Minibinder substitutions against an AraC/XylS-type protein from Oxalobacteraceae

An aspartate set among leucine, isoleucine and phenylalanine side chains marks this largely helical site, which has arginines along its edges. The target was an HTH araC/xylS-type domain-containing protein from Oxalobacteraceae, possibly a single domain of it, and the binder was a 63-residue minibinder. All structures and changes in binding came from computation, not from experiment.

Target sequence: MVYQEVAPVPALRPWLDCVWTCRAQAGATPLTHQVLPDNCIDILCQDQQDASFAVGMMTAPIHVISHGLVQTVAARFKPGAAARFFQLPLCELNDGRTDLQQLWGRDLAARLGDALWSEPLSDAQRVTILQDFLLLRLRQGARLRPAGVTEHALAAIQGAQGRVRVDGLAAQLGVSRQHLALQFRQQVGISPKLFARICRFRAASHGLKHLHGQPDWAQIALEYGYFDQSHLIHDFQDFAHSSPEAWFMHRRH

Starting binder: SSDISYGEARFILFLLEDSPDSAEEEEASEEFAREFAERHGIPPEYSTAEGLRDYLEDFLERQ

Predicted starting complex, target first:
């Protein structure tokens, strides 16, 4: 597997975490690896006929099988940023793949695929093509997804690394919890409570990756905003299908 | 620029062929053309939406 990330051009940096490319090496056996929820939506363009799709918000880990000859150029949206590029409630994308022709129409999806794959190109050229397409979509999207209560809620949850009470946040923003949840599902994909849980889990898993010495699980639970060790264990089971200890033992993979 | 592929030129022309329906769409196309020309080293006289279309059409005719 040859996987590379490229920083987006400056105009796309507020919206994209990265642009990435991936291809398997010739003769490599298929590999299965686990992908954890990251509160991001990705679009993947692949050199198989019309095999381009969006990967929605994940609420649980998935297992991905890598096959040897598929080439990919892809963009990962920052949390909440994908709404600028899609004209549907983002909760409709959750836990699945949605073909780009369903999102942007058959003609547009086919022409993007043709531009990316109809001739031999470098990875850098394909990254440029995908970014040029997204730049045009960005300019058009301003009238489709206005800033509002969702943008403020995203900033609050991310800034606190998931350590927020959603009802308090909704009150602070002058909306009901139900209204905030509806807006979040439409514009982000998942509820603000689930989004905060994943933020907290990612902060904890990142901290454990860099931990030296033996974990004190009760202390770690409190450090990352869990009520207790049992709460931490539940979130690791939901988002990694693993105990925190088992995940820590395998953290380098 | 030497980095623009035949496929990209055709794709960008496709994306730019629609007439803008509003001043906001027109500004978006002009901003894109300016940014695209700058990134690809295209001469400034082609950095409007119309100029970029002319440049890419000429590029495709040379291919």
């Amino acid at each position: 597997m040859v996987y590379q990330e490229v920083a987006p051009v400056p105009a796309l940096r507020p919206w994209l975490d990265c642009v990435w490319t991936c291809r398997a090496q010739a003769g490599a056996t298929p590999l299965t690896h686990q992908v954890l929820p990251d509160n991001c939506i990705d679009i993947l363009c692949q050199d198989q006929q019309d095999a381009s799709f969006a990967v929605g918000m994940m609420t649980a880990p998935i297992h991905v099988i890598s096959h040897g000859l598929v080439q990919t150029v892809a963009a990962r949206f920052k949390p909440g940023a994908a709404a600028r590029f899609f004209q549907l409630p983002l909760c409709e994308l959750n836990d699945g793949r949605t073909d780009l022709q369903q999102l942007w129409g058959r003609d547009l999806a086919a022409r993007l695929g043709d531009a990316l794959w109809s001739e031999p190109l470098s990875d850098a050229q394909r990254v440029t093509i995908l970014q040029d397409f997204l730049l045009l979509r960005l300019r058009q999207g301003a009238r489709l997804r206005p800033a509002g209560v969702t943008e403020h809620a995203l900033a609050a949850i991310q800034g606190a690394q998931g350590r927020v009470r959603v009802d308090g946040l909704a009150a602070q923003l002058g909306v009901s919890r139900q209204h905030l949840a509806l807006q979040f599902r439409q514009q982000v994909g998942i509820s603000p409570k689930l989004f905060a849980r994943i933020c907290r889990f990612r902060a904890a898993s990142h901290g454990l990756k860099h931990l030296h010495g033996q974990p004190d699980w009760a202390q770690i639970a409190l450090e990352y905003g869990y009520f207790d060790q049992s709460h931490l264990i539940h979130d690791f089971q939901d988002f990694a299908h693993s105990s925190p200890e088992a995940w820590f033992m395998h953290r380098r993979h | 620029s030497s980095d623009i592929s035949y496929g990209e030129a055709r794709f960008i022309l496709f994306l730019l062929e629609d007439s803008p329906d509003s001043a906001e769409e027109e500004e978006a196309s002009e901003e894109f053309a300016r940014e695209f020309a700058e990134r690809h080293g295209i001469p400034p006289e082609y950095s409007t939406a119309e100029g970029l279309r002319d440049y890419l059409e000429d590029f495709l005719e040379r291919q």

Below, residues numbered above 100 belong to the target, and the rest to the binder unless stated otherwise. In the starting model, the binder's first helix laid Phe11, Phe14 and Leu15 across a hydrophobic patch that included Leu108, Leu112, Phe133 and Leu136. Its second helix faced the aspartate, Asp132, along with Arg139 and Arg143. Each trial was compared with the parent, meaning the best design up to that point.

1. S22G/A28V/F36L was predicted to be harmful. In the parent, Ser22 sat in a loop with no lasting target contact, while on the second helix Ala28 rested against Arg139 and Phe36 against Asp132. The variant could not be placed reliably on the target. A looser loop, a branched side chain at 28 or the loss of the ring at 36 could each have contributed.

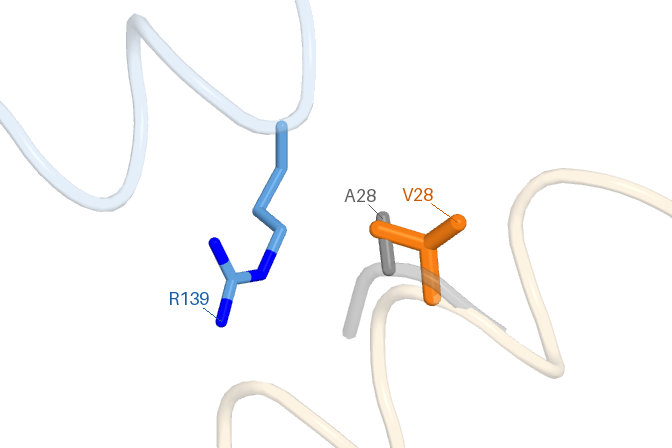
A28V beside Arg139, with the old side chain in gray, the new one in orange and target residues in blue. These views use one predicted model apiece and draw its polar contacts as dashes; the text goes by what most predictions agree on, which may be fewer bonds.

2. With F11Q/R39I, computed binding went down sharply. Phe11 had nestled among Leu108, Arg111, Leu112, Ala115 and Phe133, and Arg39 had formed a salt bridge with Asp132. No dependable binding geometry emerged for the variant. Glutamine is a poor match for a greasy pocket and isoleucine cannot pair with a carboxylate, so either substitution may have been costly.

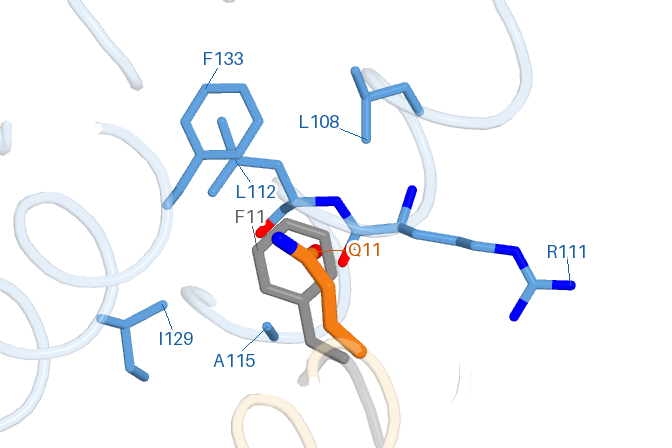
F11Q, with the variant laid onto the earlier design's pose, among Leu108, Arg111, Leu112, Ala115, Ile129 and Phe133.

3. E25D/F32A/E35A came out behind in the prediction. Glu25 and Glu35 had made salt bridges with Arg143 and Arg139 respectively, and Phe32 had covered Asp132, Leu135 and Leu136. The variant's position on the target was uncertain. Shortening all three side chains probably stripped both packing and charge pairing from the second helix, though their shares could not be separated.

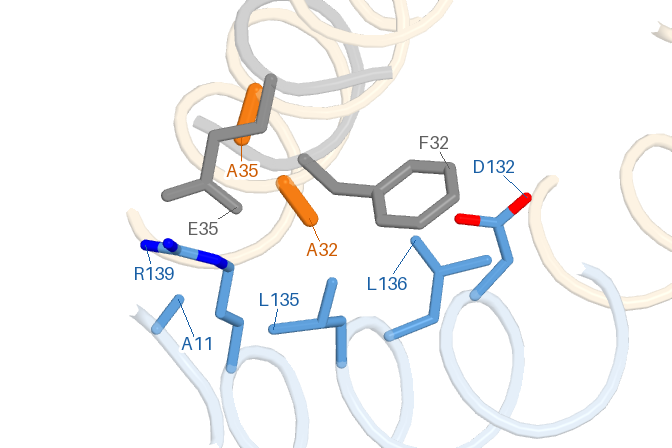
F32A and E35A near the target's Asp132, Leu135, Leu136 and Arg139.

4. E8K left computed binding about level. Glu8, on the first helix, had lain against Ile129 with its negative charge close to Asp132. Lys8 kept the Ile129 contact, formed a salt bridge with Asp132 and hydrogen-bonded to Thr128. The contacts did not explain why this better charge match brought no gain, and the parent was retained.

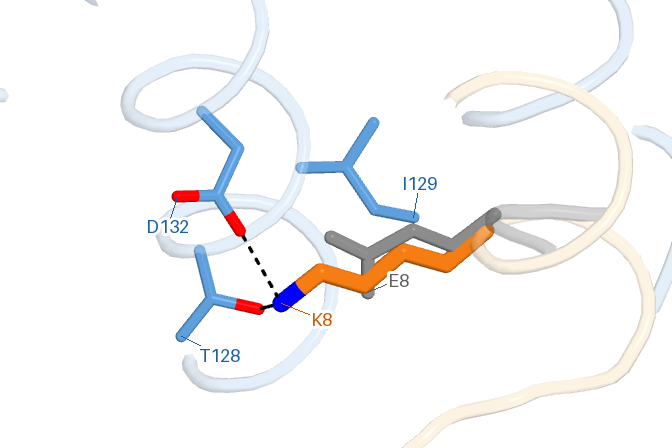
E8K with Thr128, Ile129 and Asp132.

5. S5T/E25S was predicted to bind more tightly and became the parent. Ser5, in the loop before the first helix, had only grazed Glu119, Leu121 and Ile129, whereas Thr5, with its extra methyl group, settled against Leu121. Ser25 gave up the salt bridge with Arg143. Elsewhere, Leu15 reached Leu108, Ala28 met Gln140, Ser19 hydrogen-bonded to Gln140, and Phe32 left Asp132. Neither substitution was tested alone, but the Arg143 bridge appeared dispensable.

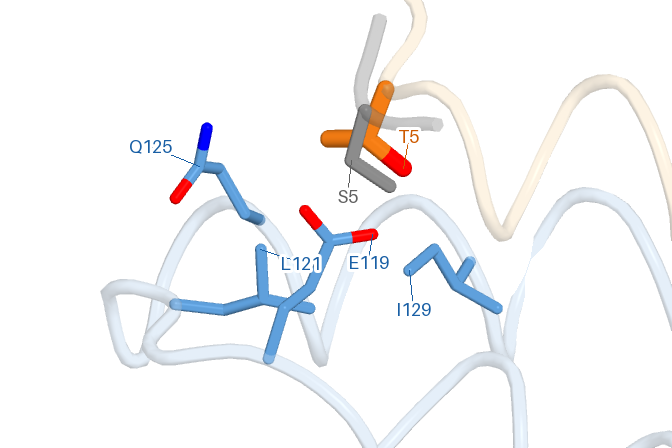
S5T with Glu119, Leu121, Gln125 and Ile129.

6. L15M sent computed binding down. Met15 touched Leu108, Phe133 and Leu136, just as Leu15 had, while Phe11 picked up Leu108 and Ala28 lost Gln140. Methionine is more flexible than leucine, and in this setting it may have paid for being held still without reaching anything new.

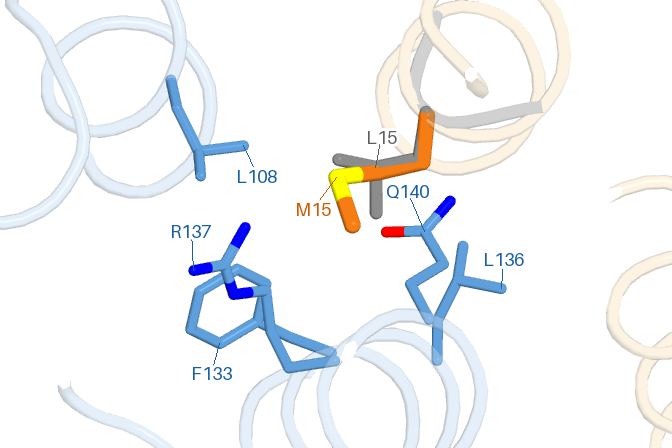
L15M with Leu108, Phe133, Leu136, Arg137 and Gln140.

7. F14W was predicted to be helpful and was carried forward. In the parent, Phe14 lay against Leu108 and Arg111. Trp14 held on to both and extended to Asp107. The broader indole ring probably covered more of this edge of the patch, where nonpolar surface meets charged side chains.

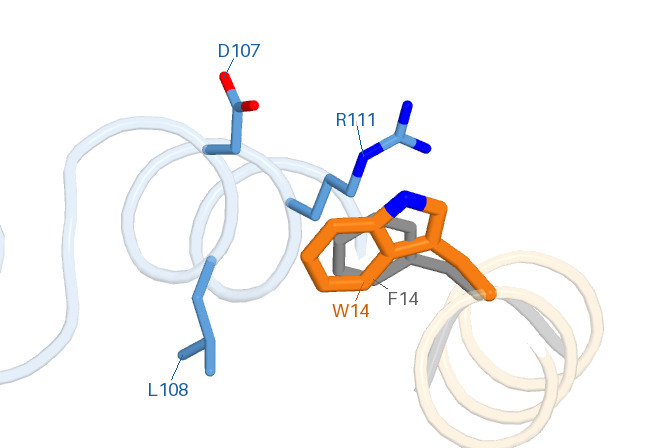
F14W against Asp107, Leu108 and Arg111.

8. E8N/A28D was predicted to bind more weakly. Asn8 stayed on Ile129 and replaced the like-charge encounter with Asp132 by a hydrogen bond. Asp28 remained against Arg139 and gained a salt bridge with Arg143, but lacked the contact Ala28 had with Gln140. Both new polar interactions looked favorable, so the contacts offered no clear cause, and this trial could not assign the loss to either substitution.

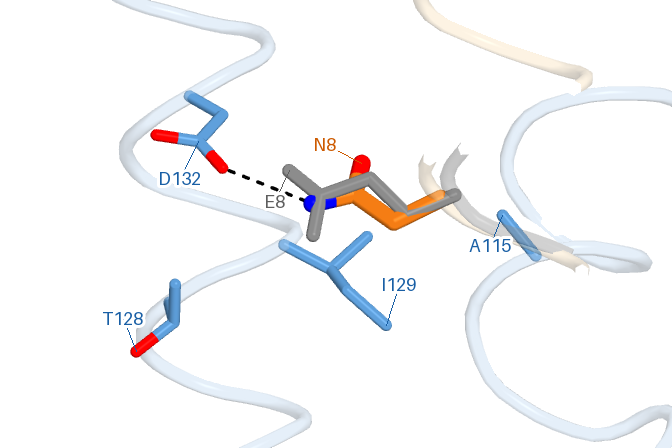
E8N with Ala115, Thr128, Ile129 and Asp132.

9. F36Y/R39H fell behind the parent in the prediction. Tyr36 leaned on Asp132 as Phe36 had. His39 touched the target's Val9 but no longer made the salt bridge with Asp132. Histidine is shorter than arginine and mostly uncharged, so the missing bridge was a plausible cause, although the new hydroxyl at 36 could not be ruled out.

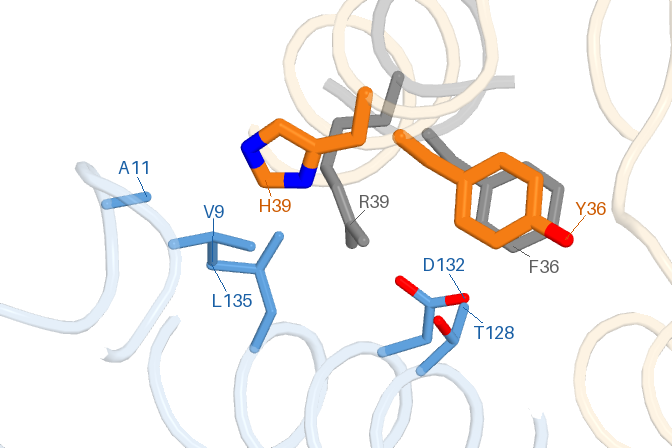
R39H and F36Y near the target's Val9, Thr128, Asp132 and Leu135.

10. For F11L, computed binding went down. Leu11 occupied the same pocket as Phe11, among Arg111, Leu112, Ala115 and Phe133. Ile12 gained contacts with Asp132 and Leu136, but Thr5 came off Leu121 and Ala28 off Gln140. The smaller side chain may have shifted how the helix sat, in a way that this parent's other residues did not make up for.

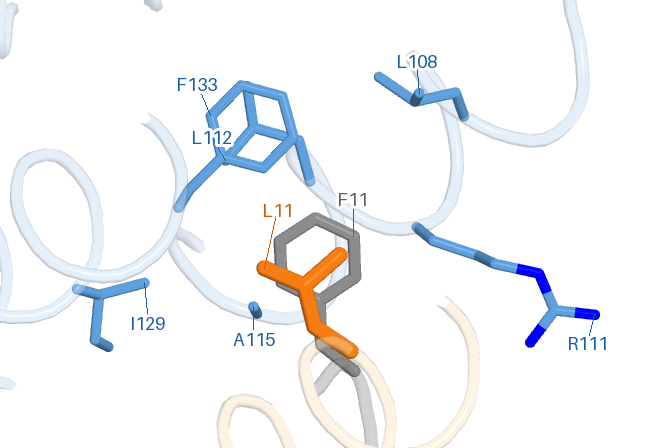
F11L among Leu108, Arg111, Leu112, Ala115, Ile129 and Phe133.

11. Y55F was predicted to be harmless, with no appreciable gain, and the parent stood. Position 55 lay on the third helix, where neither tyrosine nor phenylalanine kept up any contact with the target. Removing the hydroxyl presumably mattered little at that distance from the interface.

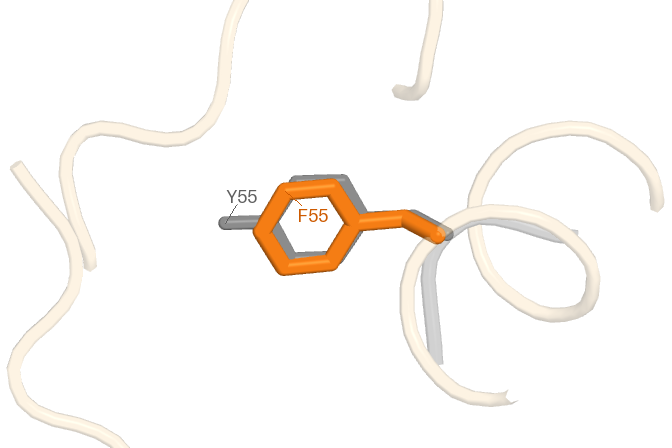
Y55F, with no target residue close enough to be drawn.

12. E8N/F11L/L15M came out ahead in the prediction and became the parent. Asn8 hydrogen-bonded to Asp132, relieving the charge repulsion, and Leu11 took over the pocket of Phe11. Where Leu15 had touched Leu108 and Leu136 in this parent, Met15 also reached Phe133 and Arg137, and its backbone hydrogen-bonded to Gln140. Ile12 gained Asp132 and Leu136, Thr5 gained Gln125, and Ala28 lost Gln140. Each substitution had appeared in an unsuccessful trial, F11L and L15M on their own, so the gain seemed to depend on the combination. One reading was that the smaller Leu11 let the helix settle so that the longer Met15 could use its reach.

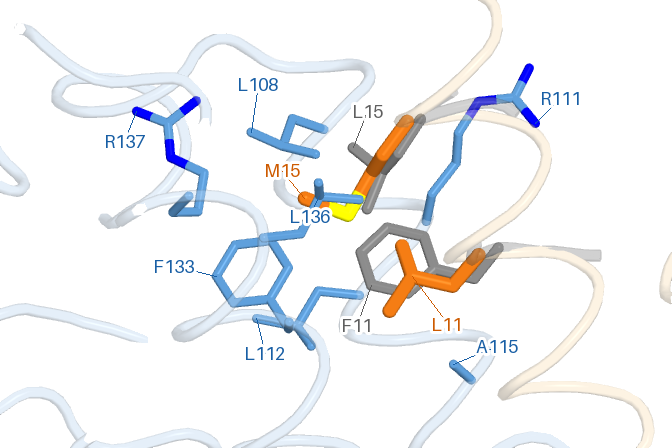
F11L and L15M among Leu108, Arg111, Leu112, Ala115, Phe133, Leu136 and Arg137.

13. E27A made no real difference to computed binding and was not kept. Although position 27 was on the second helix, neither glutamate nor alanine engaged the target consistently. Its charge seemed to contribute little.

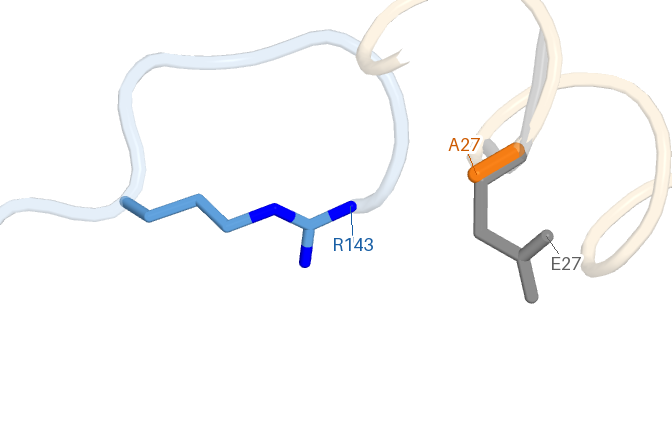
E27A, with the target's Arg143.

14. A28D was predicted to be harmful. Like Ala28, Asp28 lay against Arg139, and it added a salt bridge with Arg143. Phe32 gained Arg139 and Arg39 gained Leu135, while Glu35 lost Leu135. The exposed bridge may not have repaid the cost of partly burying a carboxylate, and aspartate also favors a helix less than alanine does. This suggested that A28D had contributed to the loss in trial 8.

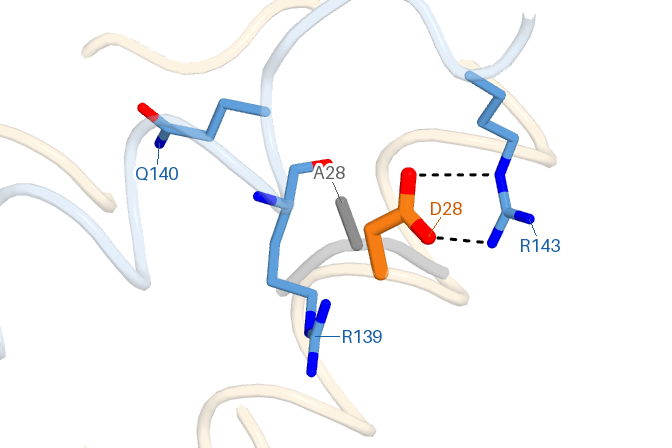
A28D with Arg139, Gln140 and Arg143.

15. R10E/A28D/D58R lowered computed binding. Positions 10 and 58, on the first and third helices, had no stable target contact before or after their charges were reversed. Asp28 sat against Arg139, this time without bridging to Arg143, and Glu35 again lost Leu135. A28D may have been enough to account for the result, leaving the effect of the reversals unknown.

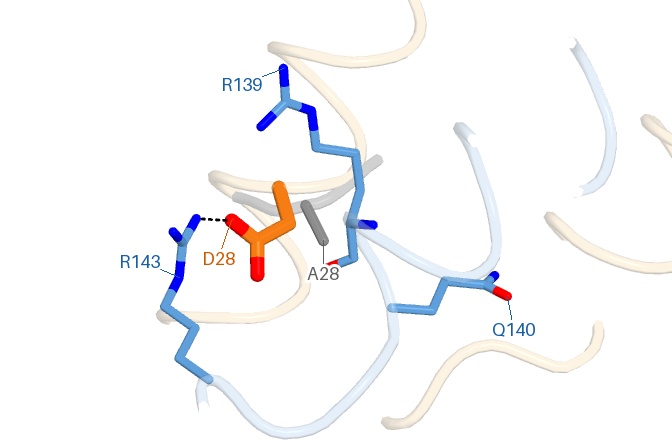
A28D near Arg139, Gln140 and Arg143.

16. A28D/A37V was predicted to bind more weakly than the parent. Asp28 touched Arg139 and bridged to Arg143, and the backbone of Glu24 also hydrogen-bonded to Arg143, but Thr5 lost Gln125 and Glu35 lost Leu135. Position 37, on the second helix, stayed clear of the target as either alanine or valine. The aspartate was again a likely cause, though valine could also have strained the helix.

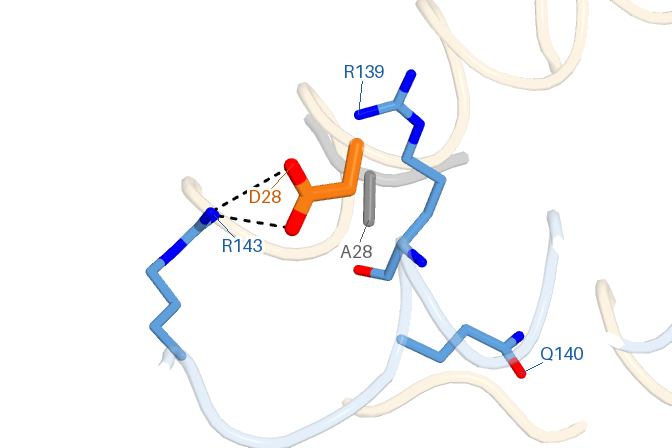
A28D beside Arg139, Gln140 and Arg143.

The best design overall was the one from trial 12, which differed from the start by S5T/E8N/F11L/F14W/L15M/E25S. It came out far ahead of the starting binder in the prediction, and its interface was modelled with confidence.

Final binder: SSDITYGNARLILWMLEDSPDSAESEEASEEFAREFAERHGIPPEYSTAEGLRDYLEDFLERQ

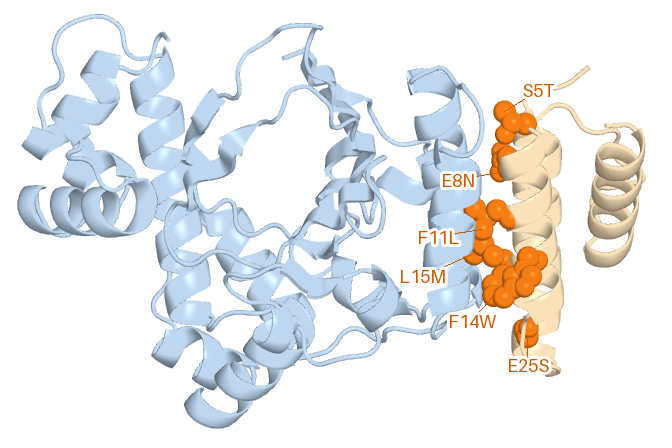
The whole final complex, with the target in pale blue, the binder in pale orange and the side chains that differ from the start as orange spheres.

For this target, the predictions favored a hydrophobic face on the binder's first helix, covering the patch from Leu108 to Leu136. Tryptophan suited position 14, against Asp107, Leu108 and Arg111. Leu11 and Met15 were favored together and alongside Asn8, but not singly. Thr5, which arrived with Ser25, extended this face to Leu121 and Gln125.

Around Asp132, the best model placed hydrogen-bonding partners at Asn8 and His40, a positive charge at Arg39, and nonpolar cover from Ile12 and Phe36. On the second helix, Phe32 covered Leu135 and Leu136, Glu31 and Glu35 paired with Arg139, and the small, uncharged Ala28 fitted beside that arginine.

The predictions argued most consistently against aspartate at 28. Variants with a polar residue at 11, without Arg39, or with Phe32 and Glu35 trimmed also fared worse, though always with other substitutions present. New salt bridges, whether from position 8 to Asp132 or from position 28 to Arg143, did not by themselves raise computed binding.